# Mutations in a minibinder for a Bacteroidota polyketide cyclase family protein

The starting design is a 90-residue minibinder with four helices, and the prediction cannot settle on how it sits against its target. That target is a Bacteroidota protein of the polyketide cyclase / dehydrase and lipid transport family, or possibly one domain of it.

Target sequence: MKITTQIEINASSQEVWKILMDTNSYPEWNPFVKSLSGHLAEGSRIKVKLPGMTFTPTIMTINPNKAFRWKGKLMIKGLFDGEHSFQLQALANGNTLFLHQETFSGWLVPLFKKQLLTSTKDGFEAMNKALKARVESQSTIAPSPQSLRQSTDSSQ

Starting binder sequence: GLSPRERLLRAIDRAFEVLFTALGTTGAFPLEEEFRRARRRARRAHREVRREIREAPDNDEAMRRVLRRGLRRLAEALELDADEVDELFD

In silico complex, binder last:
Amino acid sequence: MKITTQIEINASSQEVWKILMDTNSYPEWNPFVKSLSGHLAEGSRIKVKLPGMTFTPTIMTINPNKAFRWKGKLMIKGLFDGEHSFQLQALANGNTLFLHQETFSGWLVPLFKKQLLTSTKDGFEAMNKALKARVESQSTIAPSPQSLRQSTDSSQ
Amino acid sequence: GLSPRERLLRAIDRAFEVLFTALGTTGAFPLEEEFRRARRRARRAHREVRREIREAPDNDEAMRRVLRRGLRRLAEALELDADEVDELFD
Repeated sequence: MKITTQIEINASSQEVWKILMDTNSYPEWNPFVKSLSGHLAEGSRIKVKLPGMTFTPTIMTINPNKAFRWKGKLMIKGLFDGEHSFQLQALANGNTLFLHQETFSGWLVPLFKKQLLTSTKDGFEAMNKALKARVESQSTIAPSPQSLRQSTDSSQ
Repeated sequence: GLSPRERLLRAIDRAFEVLFTALGTTGAFPLEEEFRRARRRARRAHREVRREIREAPDNDEAMRRVLRRGLRRLAEALELDADEVDELFD
């Protein structure tokens, strides 16, 4: 099962990446990932805090200006596993498409289907909007009127 | 060895821990107060399921029925897809 959300950010991928990788500041702006700490390197375990929950996934990918991924499992492999993915795509207009995705696998996943498609997806969208706002408030480039805040109500 | 009831009490305690932990990792309750309320509901359901286990006949068939119903009640308390519980046992 996969959740996919996205948002266009009126900034370069380098500007977006700078904010995304400044994990010490997450408590200031991130409504979904309340904090993220640890050594940011592929193969390292990090501590991720969500509302009411802390867990220690392993970083799978750090590809500068392009991708940041981690993977965690609930207790036993195959029970309830998640791979969280942030991807940046530089657009021809100089903006960035931020892709925020997670793949869930394991035999318990069907029990969470409703929550994943509603509350969890809404949490991803909230983070996406907050990231956009923080990046654009720190950008020295004048905001473009063509920079659309994409509606999440018609997500597909 | 453990009796069917003793095995089921351990199983339901573990199921509660697993389901609540999984729910927390999904970010399903972005406000901490909502998460705390869900925890309180689930704890009440967990206590009720334990009581039902203690009252049921101590044999494998009775415990299996109580386990299925108990997991359904825990899923409902956590606002999960409780109808999917039956699929896990089929």

Structures and outcomes alike are computed, not measured: each ranking reflects how a prediction model rates the interface. Every design is made from the running best, initially the starting design, and compared with it.

## Leucine 88 to serine

Binder Leu88 lies in helix 4 and has no assignable target partner. With serine in its place, the design ranks lower, and its placement remains uncertain. A small polar side chain may give up useful hydrophobic surface, but there are no reliable contacts to confirm this.

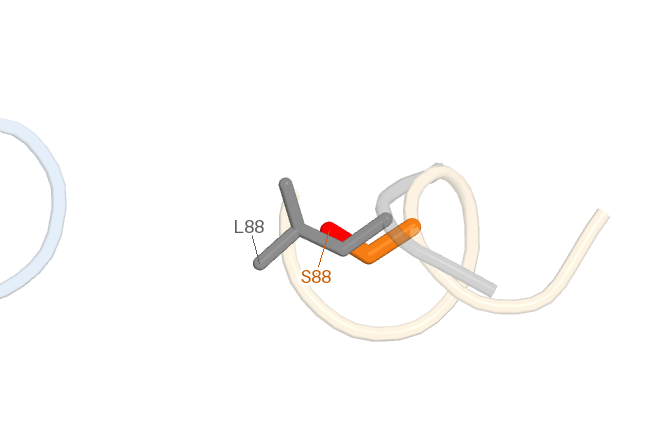
Leucine 88 to serine, with the old binder laid onto the new pose; close-ups show old side chains gray, new ones orange and target residues blue, though none is near enough here. The close-ups each come from a single predicted structure, whose polar contacts are dashed; a bond that most other predictions lack is treated as absent in the text.

## Valine 18 to leucine

Binder Val18, in helix 1, also lacks a defined partner. Leucine keeps the position hydrophobic while adding a carbon and moving the branch away from the backbone. The design ranks lower. It has no dependable pose, so the cause stays open.

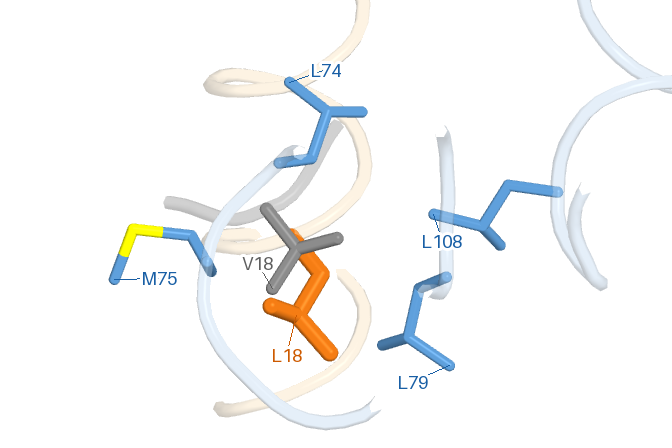
Valine 18 to leucine, with target Leu74, Met75, Leu79 and Leu108.

## Valine 18 to phenylalanine, alanine 22 to isoleucine and phenylalanine 29 to valine

Two mutations enlarge side chains in binder helix 1, and the third shrinks one in the following loop. None of the original residues has established contacts. Together the mutations rank lower, with docking still unresolved and no way to separate their effects.

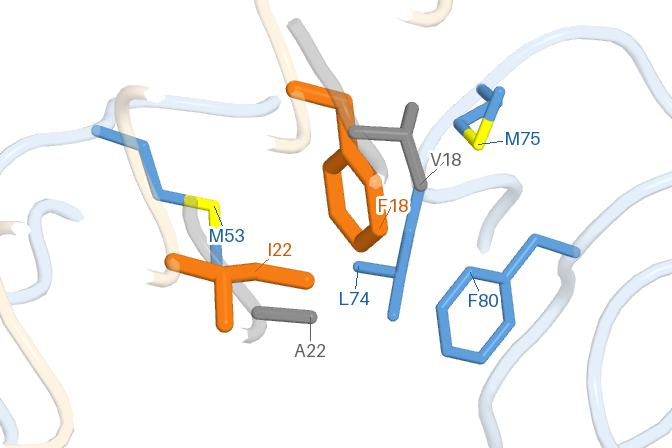
Valine 18 to phenylalanine and alanine 22 to isoleucine, with the old binder laid onto the new pose beside target Met53, Leu74, Met75 and Phe80.

## Aspartate 81 to lysine

This mutation reverses the charge of binder Asp81, a loop residue before helix 4 whose partners are undetermined. The result ranks lower. A negative charge may suit this position better, although neither pose is reliable enough to show why.

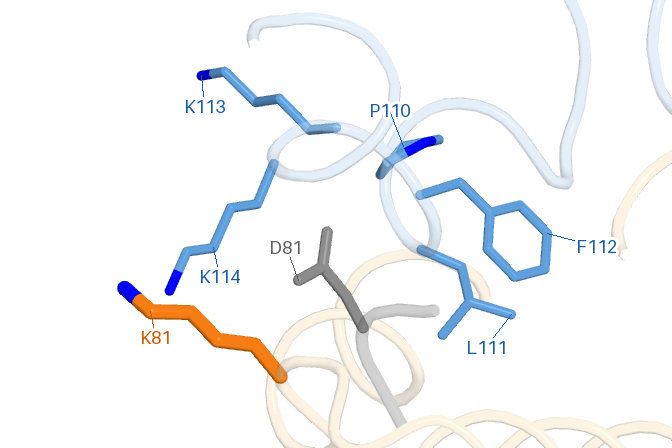
Aspartate 81 to lysine, with target Pro110, Leu111, Phe112, Lys113 and Lys114.

## Alanine 28 to leucine

Binder Ala28 occupies the loop after helix 1, with no known target contact. Replacing its methyl group with the longer leucine side chain gives a design that ranks lower. The binder still finds no definite position, leaving the loss unexplained.

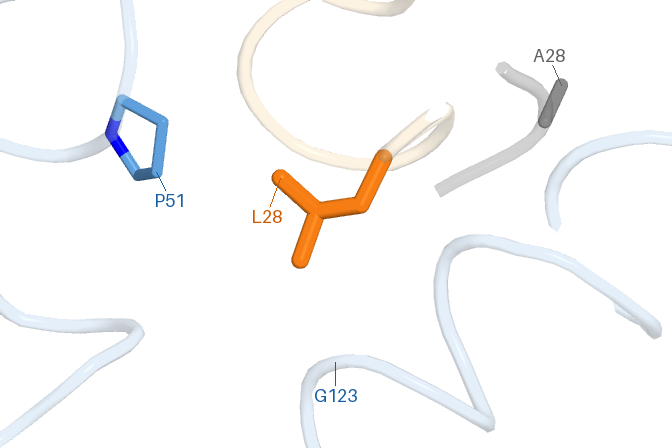
Alanine 28 to leucine, with the old binder superimposed on the new pose near target Pro51 and Gly123.

## Alanine 28 to glycine

Here the same binder alanine loses its methyl group. The design ranks lower and remains without a clear pose. Glycine allows more backbone conformations, which might make the loop harder to hold in a useful shape.

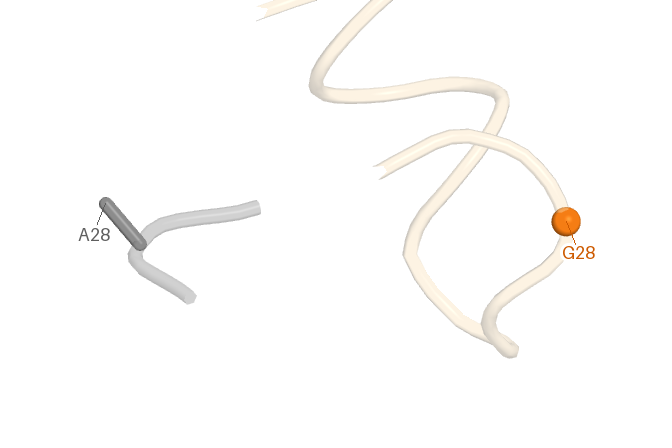
Alanine 28 to glycine, with the old binder laid onto the new pose and no target residue close enough to draw.

## Glutamate 17 to methionine, threonine 26 to serine and leucine 88 to isoleucine

These mutations remove a charge and a methyl group from binder helix 1 and shift a side-chain branch in helix 4, all at positions without assigned contacts. The combination ranks lower, and its uncertain placement offers no explanation. The starting design remains the running best.

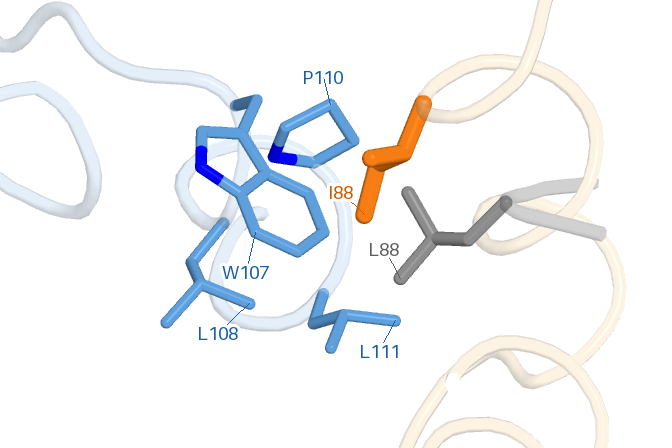
Leucine 88 to isoleucine, with target Trp107, Leu108, Pro110 and Leu111.

## Phenylalanine 20 to valine

Binder Phe20 is a bulky aromatic residue in helix 1 with no defined partner. With the smaller valine, the design ranks far higher and becomes the running best.

The binder now takes a credible pose, in which Val20 only grazes target Met53. So light a contact is unlikely to account for so large a gain. More plausibly, the phenylalanine ring keeps helix 1 from seating against the target, and valine leaves room for it.

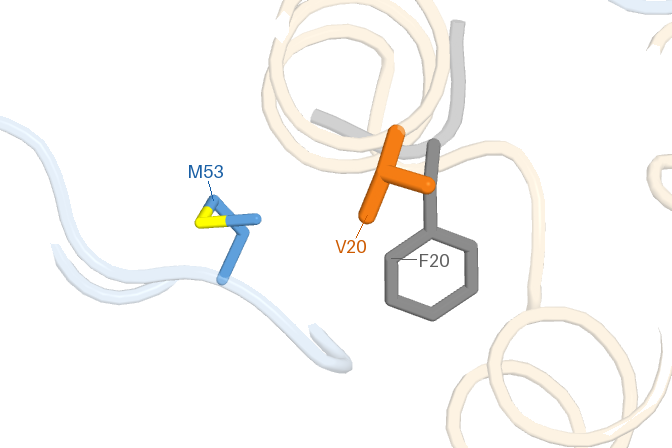
Phenylalanine 20 to valine, with target Met53.

## Leucine 8 to alanine, leucine 23 to alanine and arginine 39 to alanine

In binder helix 1, Leu23 rests against target Phe112. Binder Leu8, in the same helix, and Arg39, in helix 2, make no consistent target contact. The design with all three alanines ranks higher, and they are carried forward with Val20.

Ala23 only brushes target Phe112, but contacts appear elsewhere. Binder Arg14 meets target Ile76, binder Val18 meets target Leu108, and binder Gly24 forms a backbone-to-backbone hydrogen bond with target Met53. Less bulk at position 23 may let the helix settle along its length, though no mutation can be credited individually.

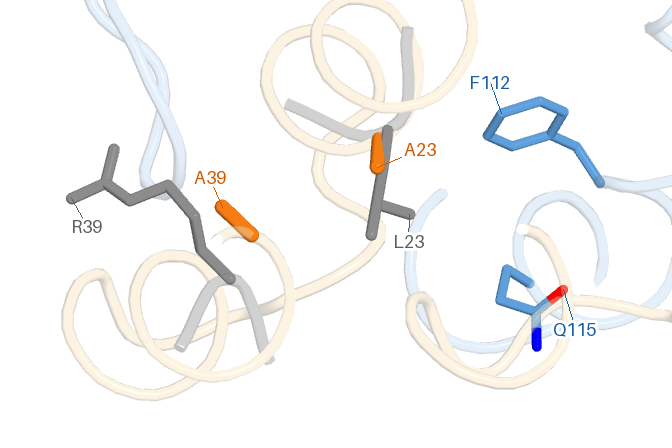
Leucine 23 to alanine and arginine 39 to alanine, with target Phe112 and Gln115.

## Glycine 24 to alanine

Binder Gly24, near the end of helix 1, makes the backbone hydrogen bond to target Met53. Given a methyl group here, the design ranks far lower.

Ala24 presses against target Met53, but the hydrogen bond disappears, as does the contact between binder Phe35 and that methionine. Although alanine usually stabilizes helices, this site probably needs the close approach or backbone geometry that glycine permits.

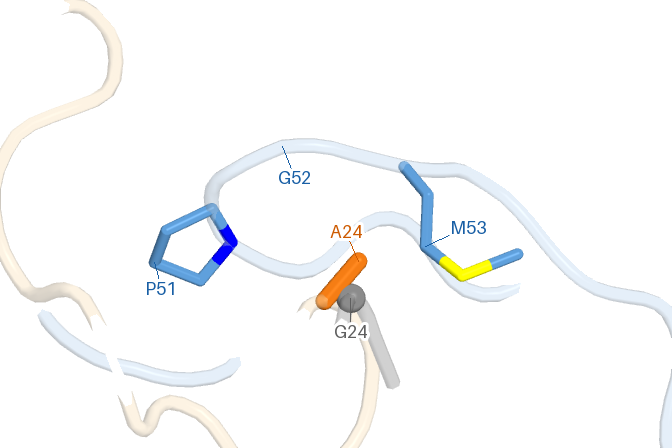
Glycine 24 to alanine, with target Pro51, Gly52 and Met53.

## Arginine 14 to alanine

Binder Arg14, in helix 1, lies against target Ile76. Trimmed to alanine, it gives a design that ranks about the same, and the running best keeps arginine.

Ala14 still reaches target Ile76, and binder Val18 adds a contact with target Phe80. Arginine's charge and length therefore seem to contribute little beside this nonpolar partner.

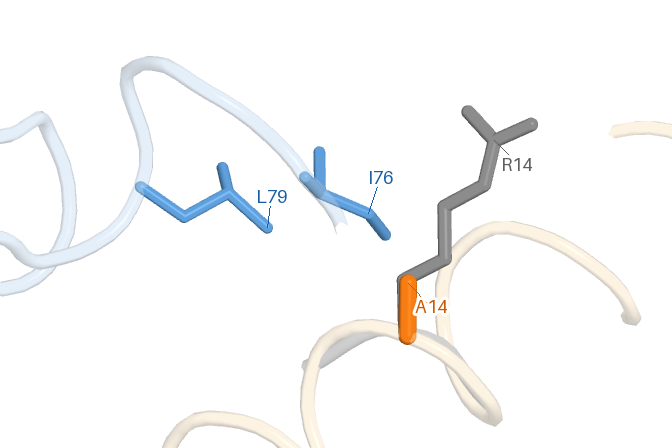
Arginine 14 to alanine, with target Ile76 and Leu79.

## Proline 30 to isoleucine

Binder Pro30, in the loop between helices 1 and 2, makes glancing contact with target Pro51. The isoleucine design ranks lower.

Ile30 touches that proline just as lightly, while binder Asp81 loses its packing against target Lys114. Proline restricts the backbone, so it may serve to shape the loop and thereby position other parts of the binder.

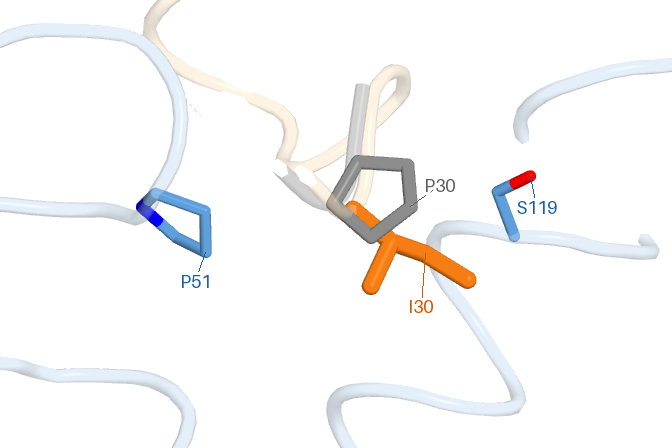
Proline 30 to isoleucine, with target Pro51 and Ser119.

## Threonine 25 to tryptophan

Binder Thr25, late in helix 1, nestles against target Met53 and Phe55. Substituting tryptophan produces a design that ranks far lower.

Trp25 keeps both partners and also reaches target Leu74 and Phe80. However, binder Gly24 loses its hydrogen bond to target Met53, and binder Leu80 parts from target Leu111. The large ring probably wedges the binder out of position, gaining local contact at the expense of the wider fit.

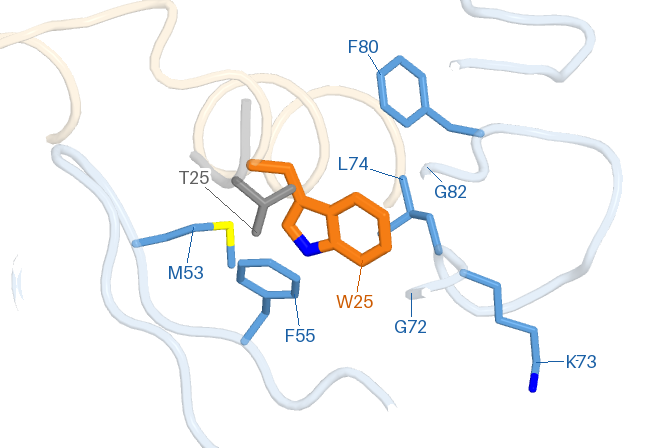
Threonine 25 to tryptophan, with target residues including Met53, Phe55, Leu74 and Phe80.

## Leucine 19 to lysine, leucine 80 to glycine and glutamate 84 to asparagine

Binder Leu19, in helix 1, contacts target Leu108 and Phe112. Binder Leu80, in the loop before helix 4, lies against target Leu111, Phe112 and Gln115, and binder Glu84, in helix 4, meets target Pro110. With all three mutated, the design ranks far lower.

It no longer has a reliable pose. Placing a charge against nonpolar residues and deleting a leucine side chain could each disrupt the packing around target Phe112, and a contribution from position 84 cannot be excluded.

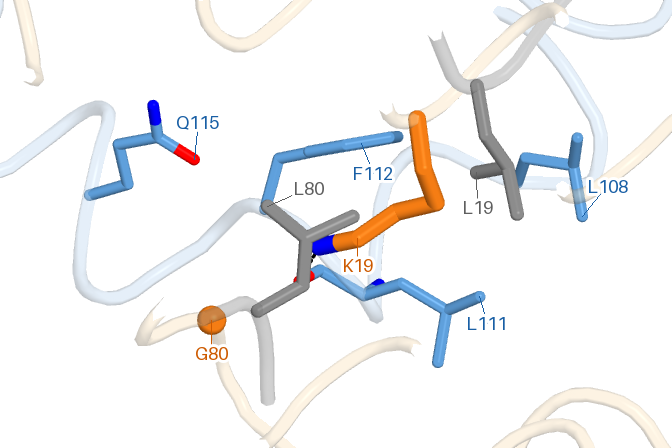
Leucine 19 to lysine and leucine 80 to glycine, with target Leu108, Leu111, Phe112 and Gln115.

## Alanine 22 to leucine, leucine 71 to lysine and glutamate 79 to histidine

Binder Ala22, in helix 1, fits against target Phe80 and Phe112. Binder Leu71, in helix 3, has no persistent target contact, while the backbone of binder loop residue Glu79 hydrogen-bonds to target Gln115. This combination ranks far lower.

Its placement becomes uncertain. Leucine may crowd the two target rings, or lysine may disturb the binder's own helical packing; the design does not distinguish these possibilities from an effect of histidine.

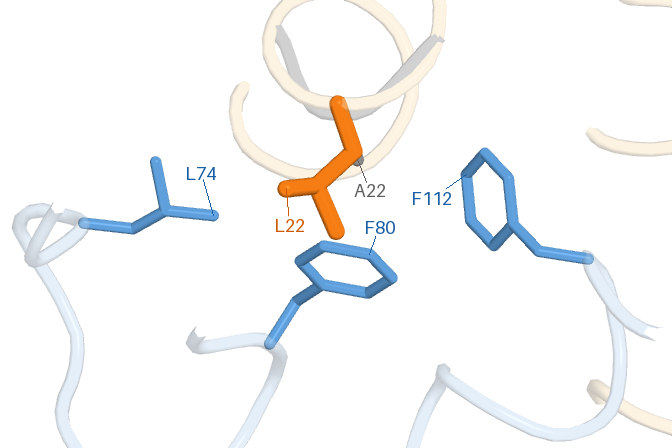
Alanine 22 to leucine, with the variant laid onto the earlier pose beside target Leu74, Phe80 and Phe112.

## Alanine 28 to isoleucine

In the running best, binder loop residue Ala28 touches target Gln115. With isoleucine here the design ranks higher, and the mutation is carried forward.

Ile28 contacts target Phe112, Gln115 and Leu116, and its backbone hydrogen-bonds to target Ser119 and Thr120. Meanwhile, binder Asp81 gives up packing against target Leu111 and hydrogen bonds to the backbones of target Lys113 and Lys114.

Isoleucine probably fills a hydrophobic space while its branch near the backbone steadies the loop. Leucine and glycine, which rank lower here, lack that branch. Both belong to designs with no settled pose, however, so the surrounding sequence may matter as much as shape.

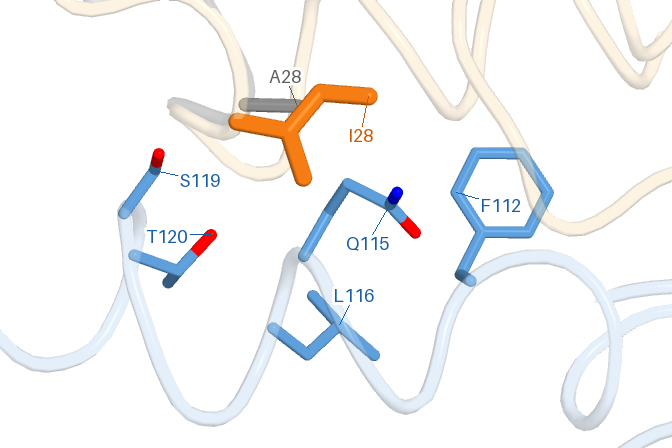
Alanine 28 to isoleucine, with target Phe112, Gln115, Leu116, Ser119 and Thr120.

## Threonine 21 to tryptophan, alanine 22 to tryptophan and alanine 23 to methionine

These mutations enlarge consecutive residues of binder helix 1. Thr21 contacts target Leu74, Ala22 sits against target Phe80 and Phe112, and Ala23 skims the latter. The design ranks far lower.

No dependable pose remains. The likely reason is too much bulk where the helix approaches the target closely, though the individual effects are unknown.

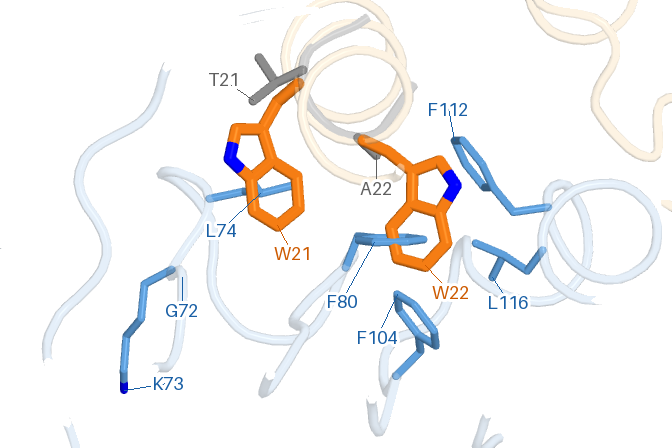
Threonine 21 and alanine 22 to tryptophan, with the variant laid onto the earlier pose among target residues including Leu74, Phe80, Phe104 and Phe112.

## The final design and what the target favors

The best design overall carries phenylalanine 20 to valine, leucine 8 to alanine, leucine 23 to alanine, arginine 39 to alanine and alanine 28 to isoleucine. It ranks far higher than the start, and its interface is predicted with confidence.

Final binder sequence: GLSPRERALRAIDRAFEVLVTAAGTTGIFPLEEEFRRAARRARRAHREVRREIREAPDNDEAMRRVLRRGLRRLAEALELDADEVDELFD

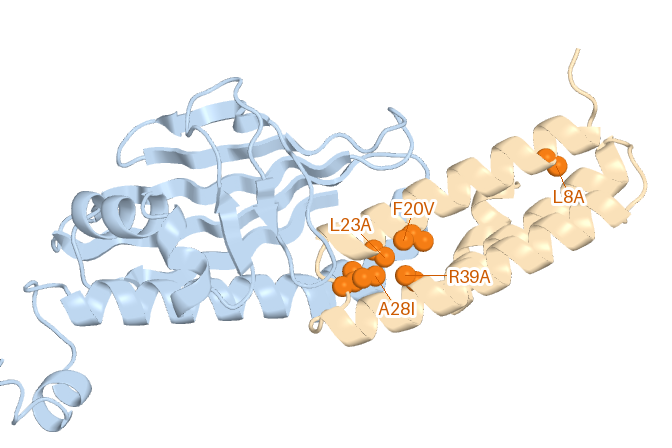
The final complex, with the target pale blue, the binder pale orange and side chains that differ from the start as orange spheres.

The predictions favor a helix seated closely against a largely hydrophobic target surface. Binder Val18 and Leu19 provide medium-sized nonpolar side chains that between them cover target Ile76, Leu79, Leu108 and Phe112. Smaller residues suit the next stretch of the binder: Val20, Thr21, Ala22, Ala23, Gly24 and Thr25. Single mutations support this at positions 20, 24 and 25, while the evidence at 21 to 23 comes from combinations.

Beyond that helix, the predictions favor isoleucine at binder position 28, against target Phe112 and Leu116, and proline at 30. Binder Phe35 covers target Gly52 and Met53, beside backbone hydrogen bonds from binder Gly24 and Glu32. Hydrophobic binder residues Leu80, Val85 and Leu88 gather around target Leu111, and binder Asp81 forms a salt bridge with target Lys114, consistent with the lower ranks of serine at 88 and lysine at 81.

For predicted binding, the changes to avoid are added bulk at binder positions 20 to 25, polar or charged replacements for the interface leucines, and a positive charge at 81.